The target was a bacterial ribonuclease P protein component.

Target sequence: MSVTNGPFVTPTASPAPGGARGASGPVHGEGFPKSRRLLQPSEFRQVYDQGLRIPTRHFVAFCWAAPGLEGPKVGFTTPRALGKAVKRNRMRRRLREIIRRQLSRLAPEWRIVWNLRRASLTATPADLAADVERIFERCGASPR

Starting minibinder: DEEQEIIDKLFLAFMQLAIENESEEVERMQEEFKREYRAARRAGYSKKTIIIILIILFLRLLKFIEEEEEQ

In silico complex, binder last:
């Protein structure tokens, strides 16, 4: 079986489009602004090259305290081995939501690339959140 | 510059593929990839030479993964 190398990381993780209006309809969660995202391949390379690799059960995080205070910034990769695009997008959205709510806990020098592992496919939200907390603690995040 | 863009993309492709494979050998190959990249930069190698080094390491990763799948 051949593994095709998918597209390079382009983890412009955004919330689903569509500003819900309407008096009573739920509004989907606010996504990351561009200022909080790793966008360019060079940004990911720097994090992979310079960052501390922190494996957990559900993902591998690379954490880099970069020069400059433009952050914090996050990026996500979901390997093709995790499954089809729909499944990968769902997993990325779950992790992104957990992190988005807590991003203010990180100092502005931090750059983190989150790489999902197969175990995340069967993880509960609480399991994912526990691993996120472990990474945040390694990055000196303020208490919740 | 085009050469740096190639380096960045090779780096990302390698890491993405390596992280998919959870074996200890591939984990060692991830560390070797970063080590060789840094060593080549410190030695002052041209970007073209760095690209060749990274391609060789990427081909080793692909060969290892292919051999695993054949077993």
């Amino acid at each position: 079986m051949s593994v095709t190398n998918g597209p390079f990381v382009t983890p412009t993780a955004s919330p689903a489009p569509g500003g819900a209006r309407g008096a009573s309809g739920p509004v989907h969660g606010e996504g990351f602004p561009k200022s909080r995202r790793l966008l360019q391949p060079s940004e990911f390379r720097q994090v992979y090259d310079q960052g501390l690799r922190i494996p957990t059960r559900h993902f591998v995080a690379f954490c880099w305290a970069a020069p400059g205070l433009e952050g914090p910034k996050v990026g996500f990769t979901t390997p093709r081995a995790l499954g089809k695009a729909v499944k990968r997008n769902r997993m990325r959205r779950r992790l992104r939501e957990i992190i988005r709510r807590q991003l203010s806990r990180l100092a502005p020098e931090w750059r983190i690339v989150w790489n999902l592992r197969r175990a995340s496919l069967t993880a509960t939200p609480a399991d994912l959140a526990a691993d996120v907390e472990r990474i945040f603690e390694r990055c000196g995040a303020s208490p919740r | 510059d085009e050469e740096q863009e190639i380096i960045d993309k090779l780096f990302l492709a390698f890491m993405q593929l390596a992280i998919e494979n959870e074996s200890e050998e591939v984990e060692r190959m991830q560390e070797e990839f970063k080590r060789e990249y840094r060593a080549a930069r410190r030695a002052g190698y041209s970007k073209k030479t760095i690209i060749i080094i990274l391609i060789i390491l990427f081909l080793r990763l692909l060969k290892f993964i292919e051999e695993e799948e054949e077993q």

Every structure and binding effect described here was predicted by computation, not measured.

The first design carried K9L, which was predicted to be harmless. Lys9, in the binder's first helix, had no steady contact with the target, whereas leucine rested against the target's Pro41. The added contact brought no evident gain, and the starting sequence remained the reference, the best design so far.

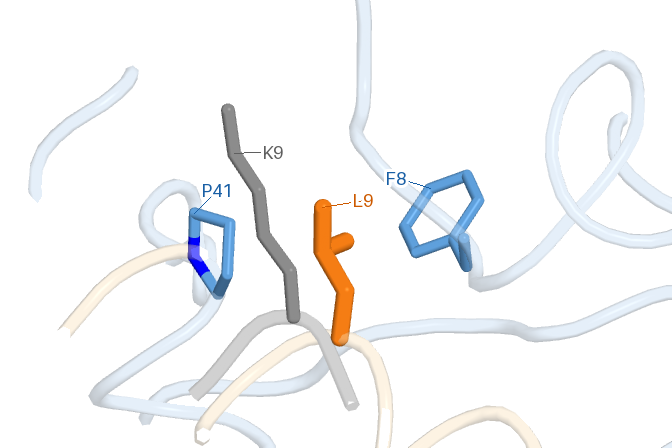
K9L near the target's Phe8 and Pro41, with the old side chain gray, the new one orange and target residues blue. These views use one predicted model apiece and draw its polar contacts as dashes; the text goes by what most predictions agree on, which may be fewer bonds.

Combining L10I, I19W, Q30I and R38K sharply reduced predicted binding. The binder's Ile19 had lain against the target's Tyr48 and Asn115; tryptophan left Tyr48 and reached Val60, Pro79 and Arg117. On the binder's second helix, Lys38 lost the salt bridge and hydrogen bond that arginine had made to the target's Asp49. Either change could have contributed, while positions 10 and 30 had little contact to lose.

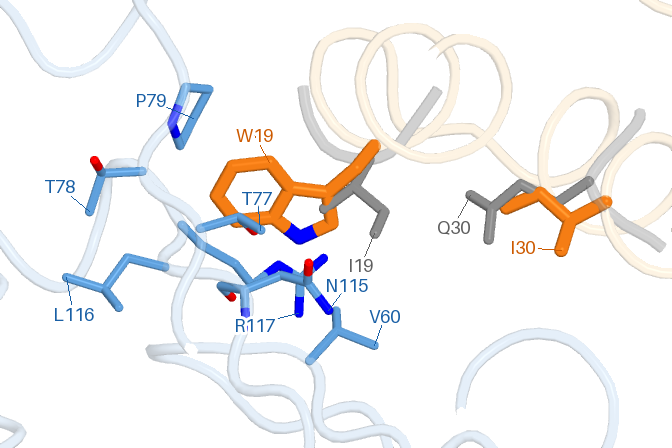
I19W and Q30I, with target residues including Val60, Pro79, Asn115 and Arg117.

With Q30E alone, predicted affinity increased. The binder's Gln30 had only grazed Arg53 and Phe62 on the target's strands, but glutamate formed a salt bridge with Arg53, as the binder's Glu27 already did. The two side chains are nearly the same size, so the negative charge was the likely source of the gain. This design became the reference.

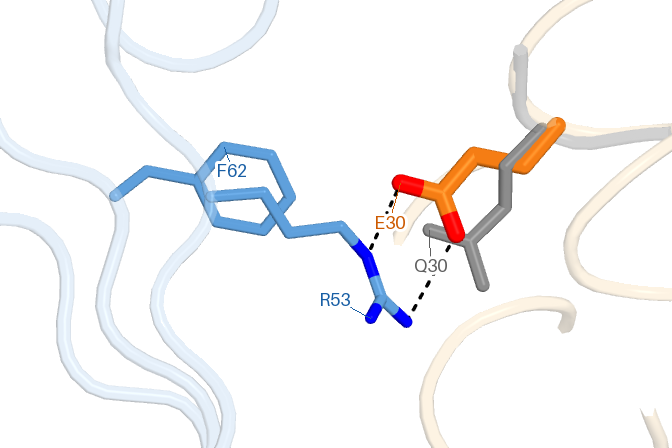
Q30E beside the target's Arg53 and Phe62.

The set I6E, E27D, E30Q and K34M was expected to hurt badly. Binder residue 30 fell back from a salt bridge to a hydrogen bond with the target's Arg53, although Asp27 still paired with that arginine. The binder's Met34 lay against the target's Arg53 and Phe62, giving up lysine's hydrogen bond to the Tyr48 backbone. The binder also shifted, so the lost charge pair may have been only part of the cost.

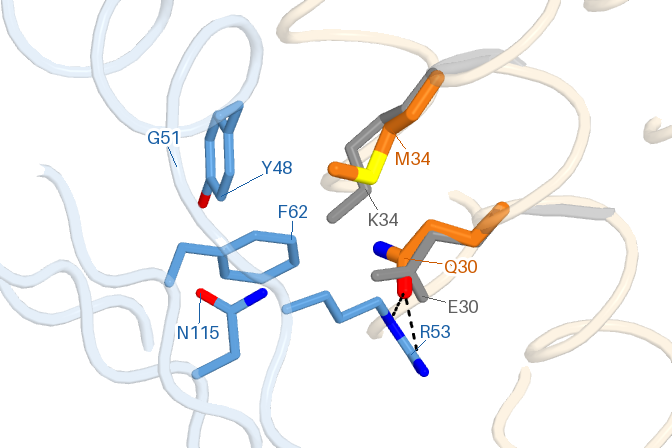
K34M and E30Q near the target's Tyr48, Arg53 and Phe62, with the old binder laid onto the new pose.

F11R, M15K, E20W and R38P together were predicted to be very harmful. No reliable binding pose emerged, so only the old contacts offered clues. The binder's Phe11 and Met15 had covered the target's Tyr48, and both were now charged. Proline also removed the binder's Arg38 salt bridge and probably strained the second helix.

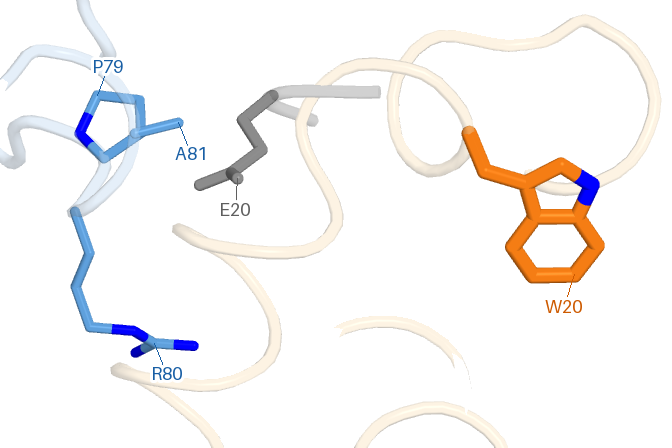
E20W by the target's Pro79, Arg80 and Ala81, with the variant laid onto the earlier pose.

Predicted binding was essentially unchanged by F11Y. Like phenylalanine, the binder's new tyrosine lay against Arg45, Tyr48 and Asp49 on the target's helix. The ring apparently did the work, with the hydroxyl tolerated but adding nothing. The reference kept Phe11.

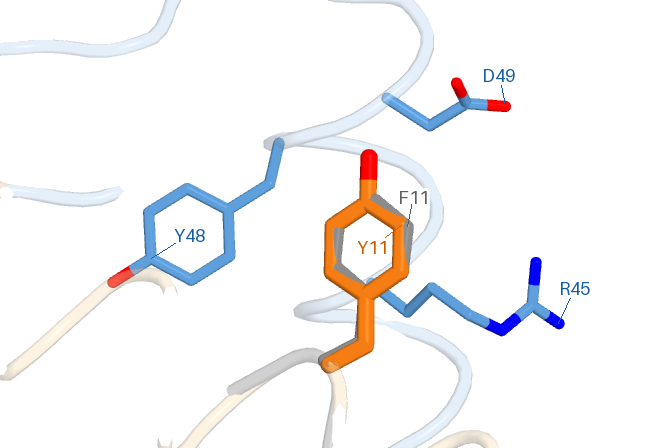
F11Y against the target's Arg45, Tyr48 and Asp49.

E3K, near the start of the binder's first helix, caused a large drop in predicted affinity. Neither side chain steadily touched the target, yet the pose moved, and direct contacts did not explain the result. Reversing a charge might have weakened long-range attraction to this arginine-rich surface.

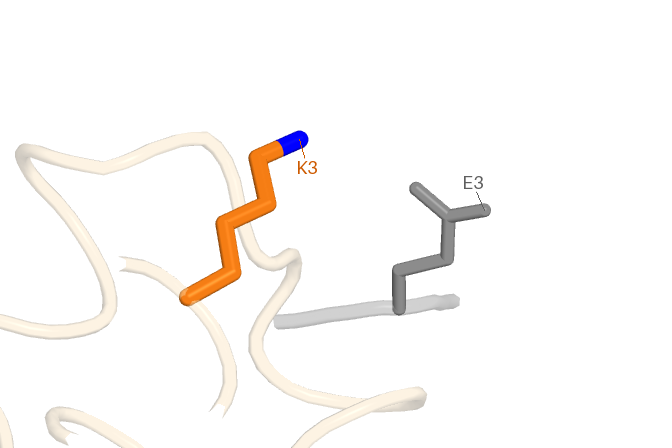
E3K, with the old binder laid onto the new pose and no target residue near enough to draw.

A design with E20Y, E22D, E27D and R41Q had greatly reduced predicted binding. It could not be placed on the target with confidence. The binder's Glu20 had touched the target's Pro79 and Ala81, while its Glu22 and Glu27 had paired with Arg117 and Arg53. Aspartate keeps the charge with less reach, and tyrosine trades charge for bulk. Any relief from removing the binder's Arg41, which sat near the target's like-charged Arg45, did not compensate.

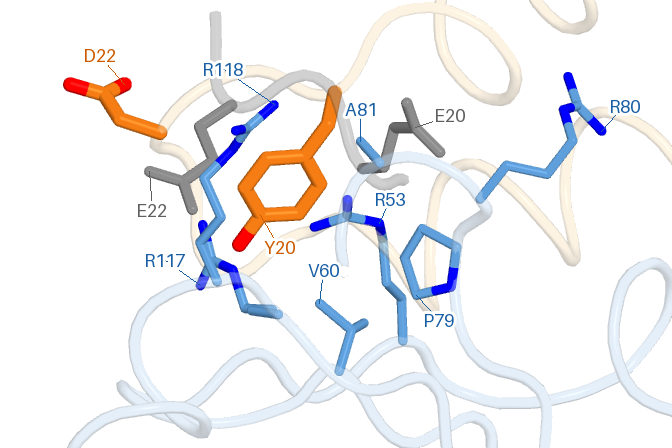
E20Y and E22D near the target's Pro79, Ala81 and Arg117, with the variant laid onto the earlier pose.

Q16H, I19L, F58L and F64E jointly improved predicted binding. In the binder's first helix, His16 kept glutamine's contact with the target's Thr77 and also packed against and hydrogen-bonded to Tyr48. Leu19 met the same target residues as isoleucine had: Tyr48, Val60, Phe62 and Asn115. Positions 58 and 64, in the binder's third helix, stayed clear of the target. Histidine made the visible difference, but no mutation could be credited individually. All four were carried into the new reference.

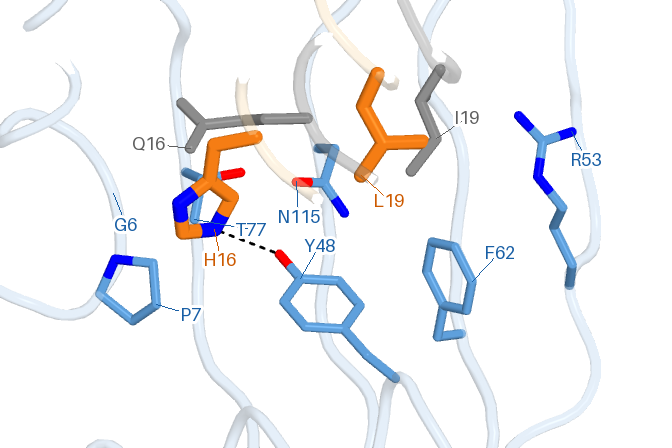
I19L and Q16H, with the target's Tyr48, Phe62, Thr77 and Asn115.

K9M was predicted to be harmful. In this reference the binder's Lys9 touched the target's Phe8, whereas methionine turned to Pro41. The pose shifted, and the binder lost contacts from Leu12 and His16 to the target's Tyr48 and from Met15 to Phe62, although its second helix gained contacts with Tyr48. Leucine had reached Pro41 harmlessly, so the rearrangement was a likelier cause than hydrophobicity itself.

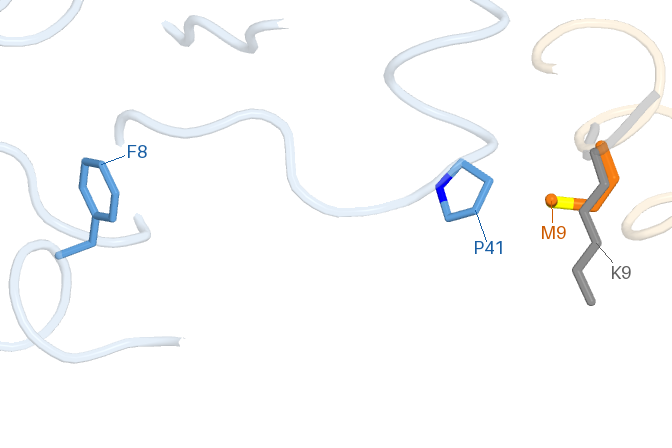
K9M near the target's Phe8 and Pro41.

E2R, K9D, H16Q and E64Y left predicted affinity about the same, and the reference stood. Binder positions 2 and 64 remained out of contact, and Asp9 only brushed the target's Pro41. Gln16 lacked histidine's hydrogen bond to the target's Tyr48 and scarcely reached Thr77. Unless the other mutations compensated, that bond was dispensable, which cautioned against crediting the earlier gain to His16.

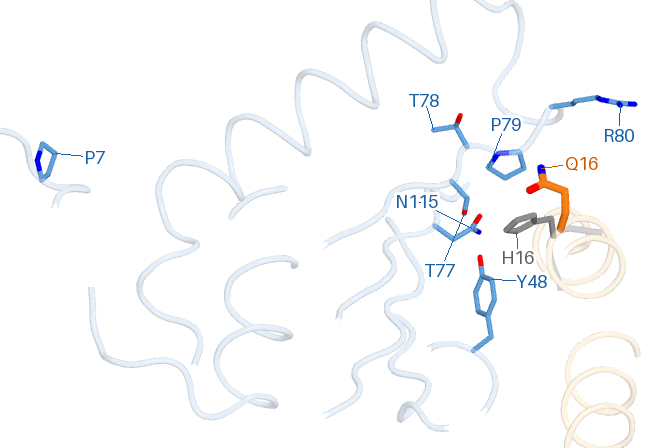
H16Q among target residues including Tyr48, Thr77 and Arg80.

D8R, H16Y, E22Q and E30D were together expected to hurt severely. The binder lost its salt bridges from position 8 to the target's Arg45, from 22 to Arg117 and from 30 to Arg53. In a shifted pose, its Phe11, Leu12 and Tyr16 all left the target's Tyr48. New hydrogen bonds, including one from the binder's Asp30 to that tyrosine, evidently could not replace the charge pairs and packing.

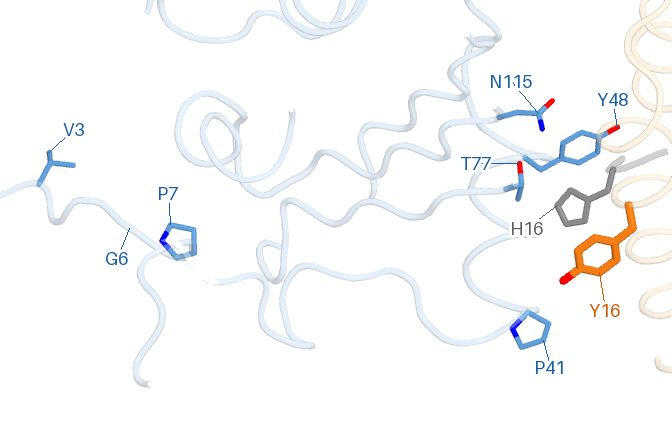
H16Y, with target residues including Pro41, Tyr48 and Thr77.

M15I was predicted to be harmless, though it was not kept. The binder's Met15 had spanned the target's Tyr48 and Phe62; the shorter, branched isoleucine reached only Tyr48, and the binder's Leu19 lost touch with that ring. Hydrophobic cover from position 15 seemed sufficient without the Phe62 contact.

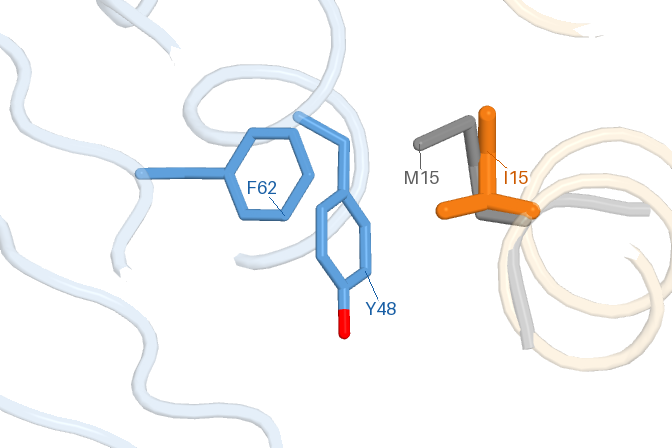
M15I beside the target's Tyr48 and Phe62.

Predicted affinity decreased with L12V, H16F, E20K and E30I. The binder's smaller Val12 kept the target's Phe44 but lost Pro41 and Tyr48, and Phe16 also left Tyr48, lying against Thr77 and Pro79. Its Lys20 lacked the hydrogen bonds that Glu20 had made with the target's Ala81 and Arg118, and Ile30 could not pair with Arg53. Both thinner packing and lost polar contacts probably mattered.

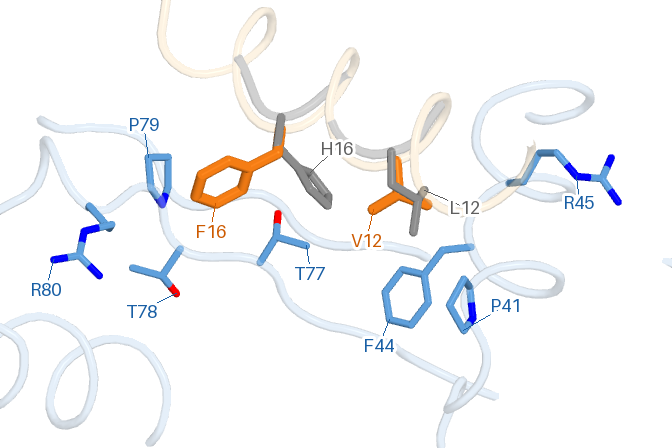
H16F and L12V, with the target's Pro41, Phe44, Thr77 and Pro79.

For F11W, L12E, E20L and R38N, predicted binding fell steeply. No convincing complex was found. The binder's Leu12 had nestled among the target's Pro41, Phe44 and Tyr48, a nonpolar patch where glutamate would be costly to bury. Its Trp11 may have been too bulky, and Asn38 could not form a salt bridge with the target's Asp49.

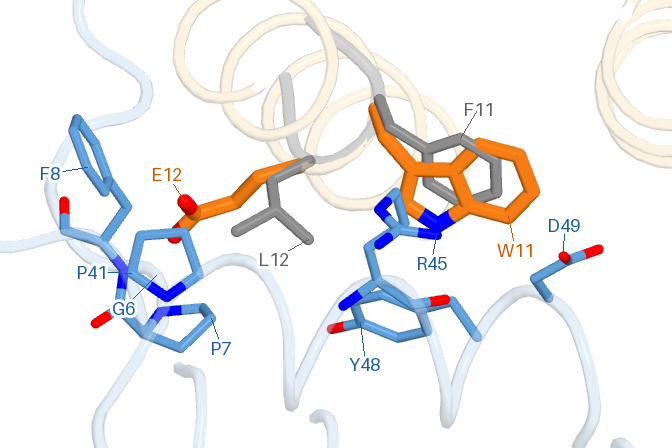
L12E and F11W near the target's Pro41, Arg45 and Tyr48, with the variant laid onto the earlier pose.

The combination of D8T, F11H, E22K and K34P was predicted to be strongly harmful. Its position on the target was uncertain. The mutations removed the binder's acidic partners for the target's Arg45 and Arg117, made the ring at position 11 smaller and more polar, and put proline inside the second helix. Their separate effects could not be resolved.

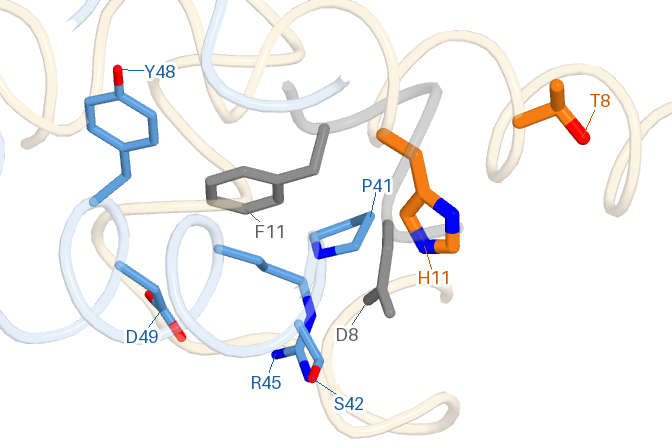
D8T and F11H near the target's Arg45, Tyr48 and Asp49, with the variant laid onto the earlier pose.

Introducing F11D, M15L, L19Y and K34V lowered predicted affinity greatly. Again there was no dependable pose. All four binder positions had touched the target's Tyr48. Aspartate replaced a ring with a negative charge beside the target's Asp49, tyrosine may have crowded the space that leucine filled, and valine could not make lysine's hydrogen bond.

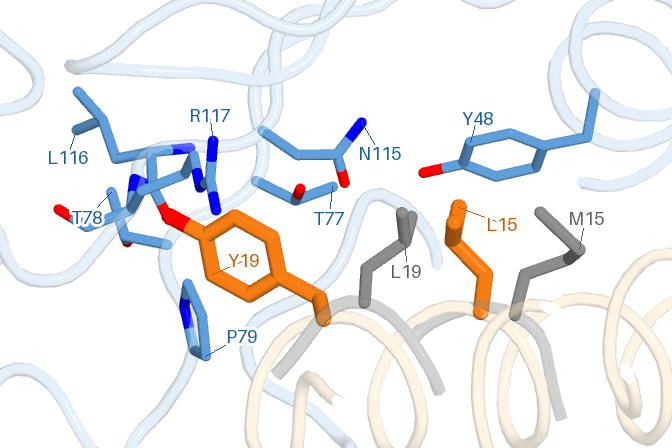
L19Y and M15L near the target's Tyr48, Thr77 and Asn115, with the variant laid onto the earlier pose.

D8S, E20I, E27D and E30I were expected to hurt substantially. The binder's Ser8 hydrogen-bonded to the target's Arg45 but lacked aspartate's charge. Its Ile20 retained only the contact with the target's Pro79, and Ile30 hardly reached Arg53, although Asp27 kept its salt bridge there. Stripping three acids from a face that met a basic surface was the likeliest explanation.

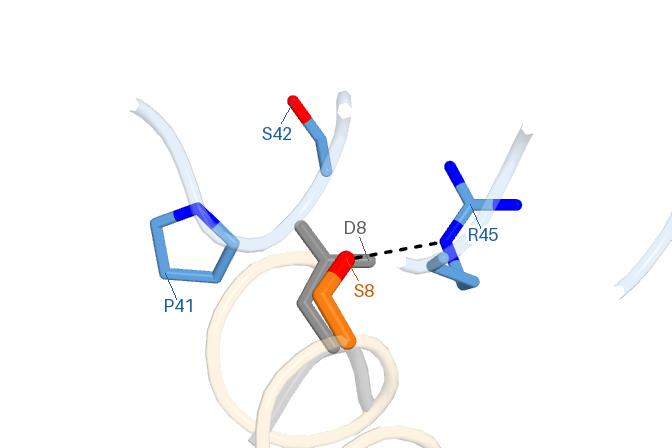
D8S beside the target's Pro41, Ser42 and Arg45.

The best design overall carried Q16H, I19L, Q30E, F58L and F64E. Its predicted binding was much improved over the start, and its interface was modelled with confidence.

Final sequence: DEEQEIIDKLFLAFMHLALENESEEVERMEEEFKREYRAARRAGYSKKTIIIILIILLLRLLKEIEEEEEQ

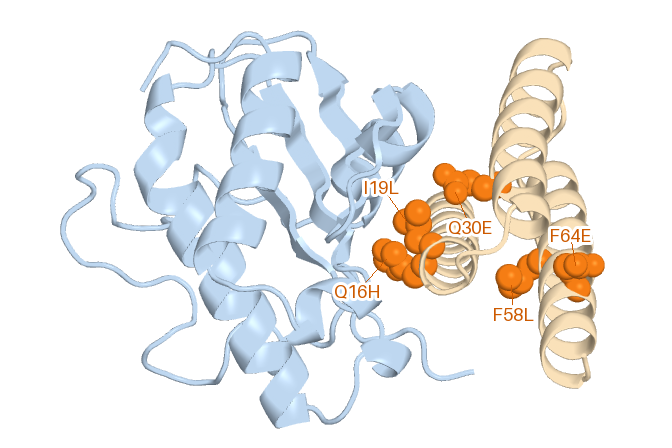
The whole final complex, with the target pale blue, the binder pale orange and side chains that differ from the start as orange spheres.

The predictions favored a hydrophobic stripe along the binder's first helix, centered on the target's Tyr48: phenylalanine or tyrosine at 11, leucine at 12, methionine or isoleucine at 15, and leucine or isoleucine at 19. Histidine or glutamine suited position 16. Around this stripe they favored complementary charges, with the binder's Asp8 facing the target's Arg45, Glu22 facing Arg117, Glu27 and Glu30 facing Arg53, and Arg38 facing Asp49. The binder's Glu20 and Lys34 added hydrogen bonds. Of these preferences, glutamate at 30 had the clearest support, since its gain appeared in isolation.

The predictions disfavored charges within the stripe, large rings at 19 or 20, proline in the second helix and loss of the interface acids, although that evidence came from combined mutations. They also disfavored lysine at 3 and methionine at 9, each of which moved the whole binder from a position outside the central contacts.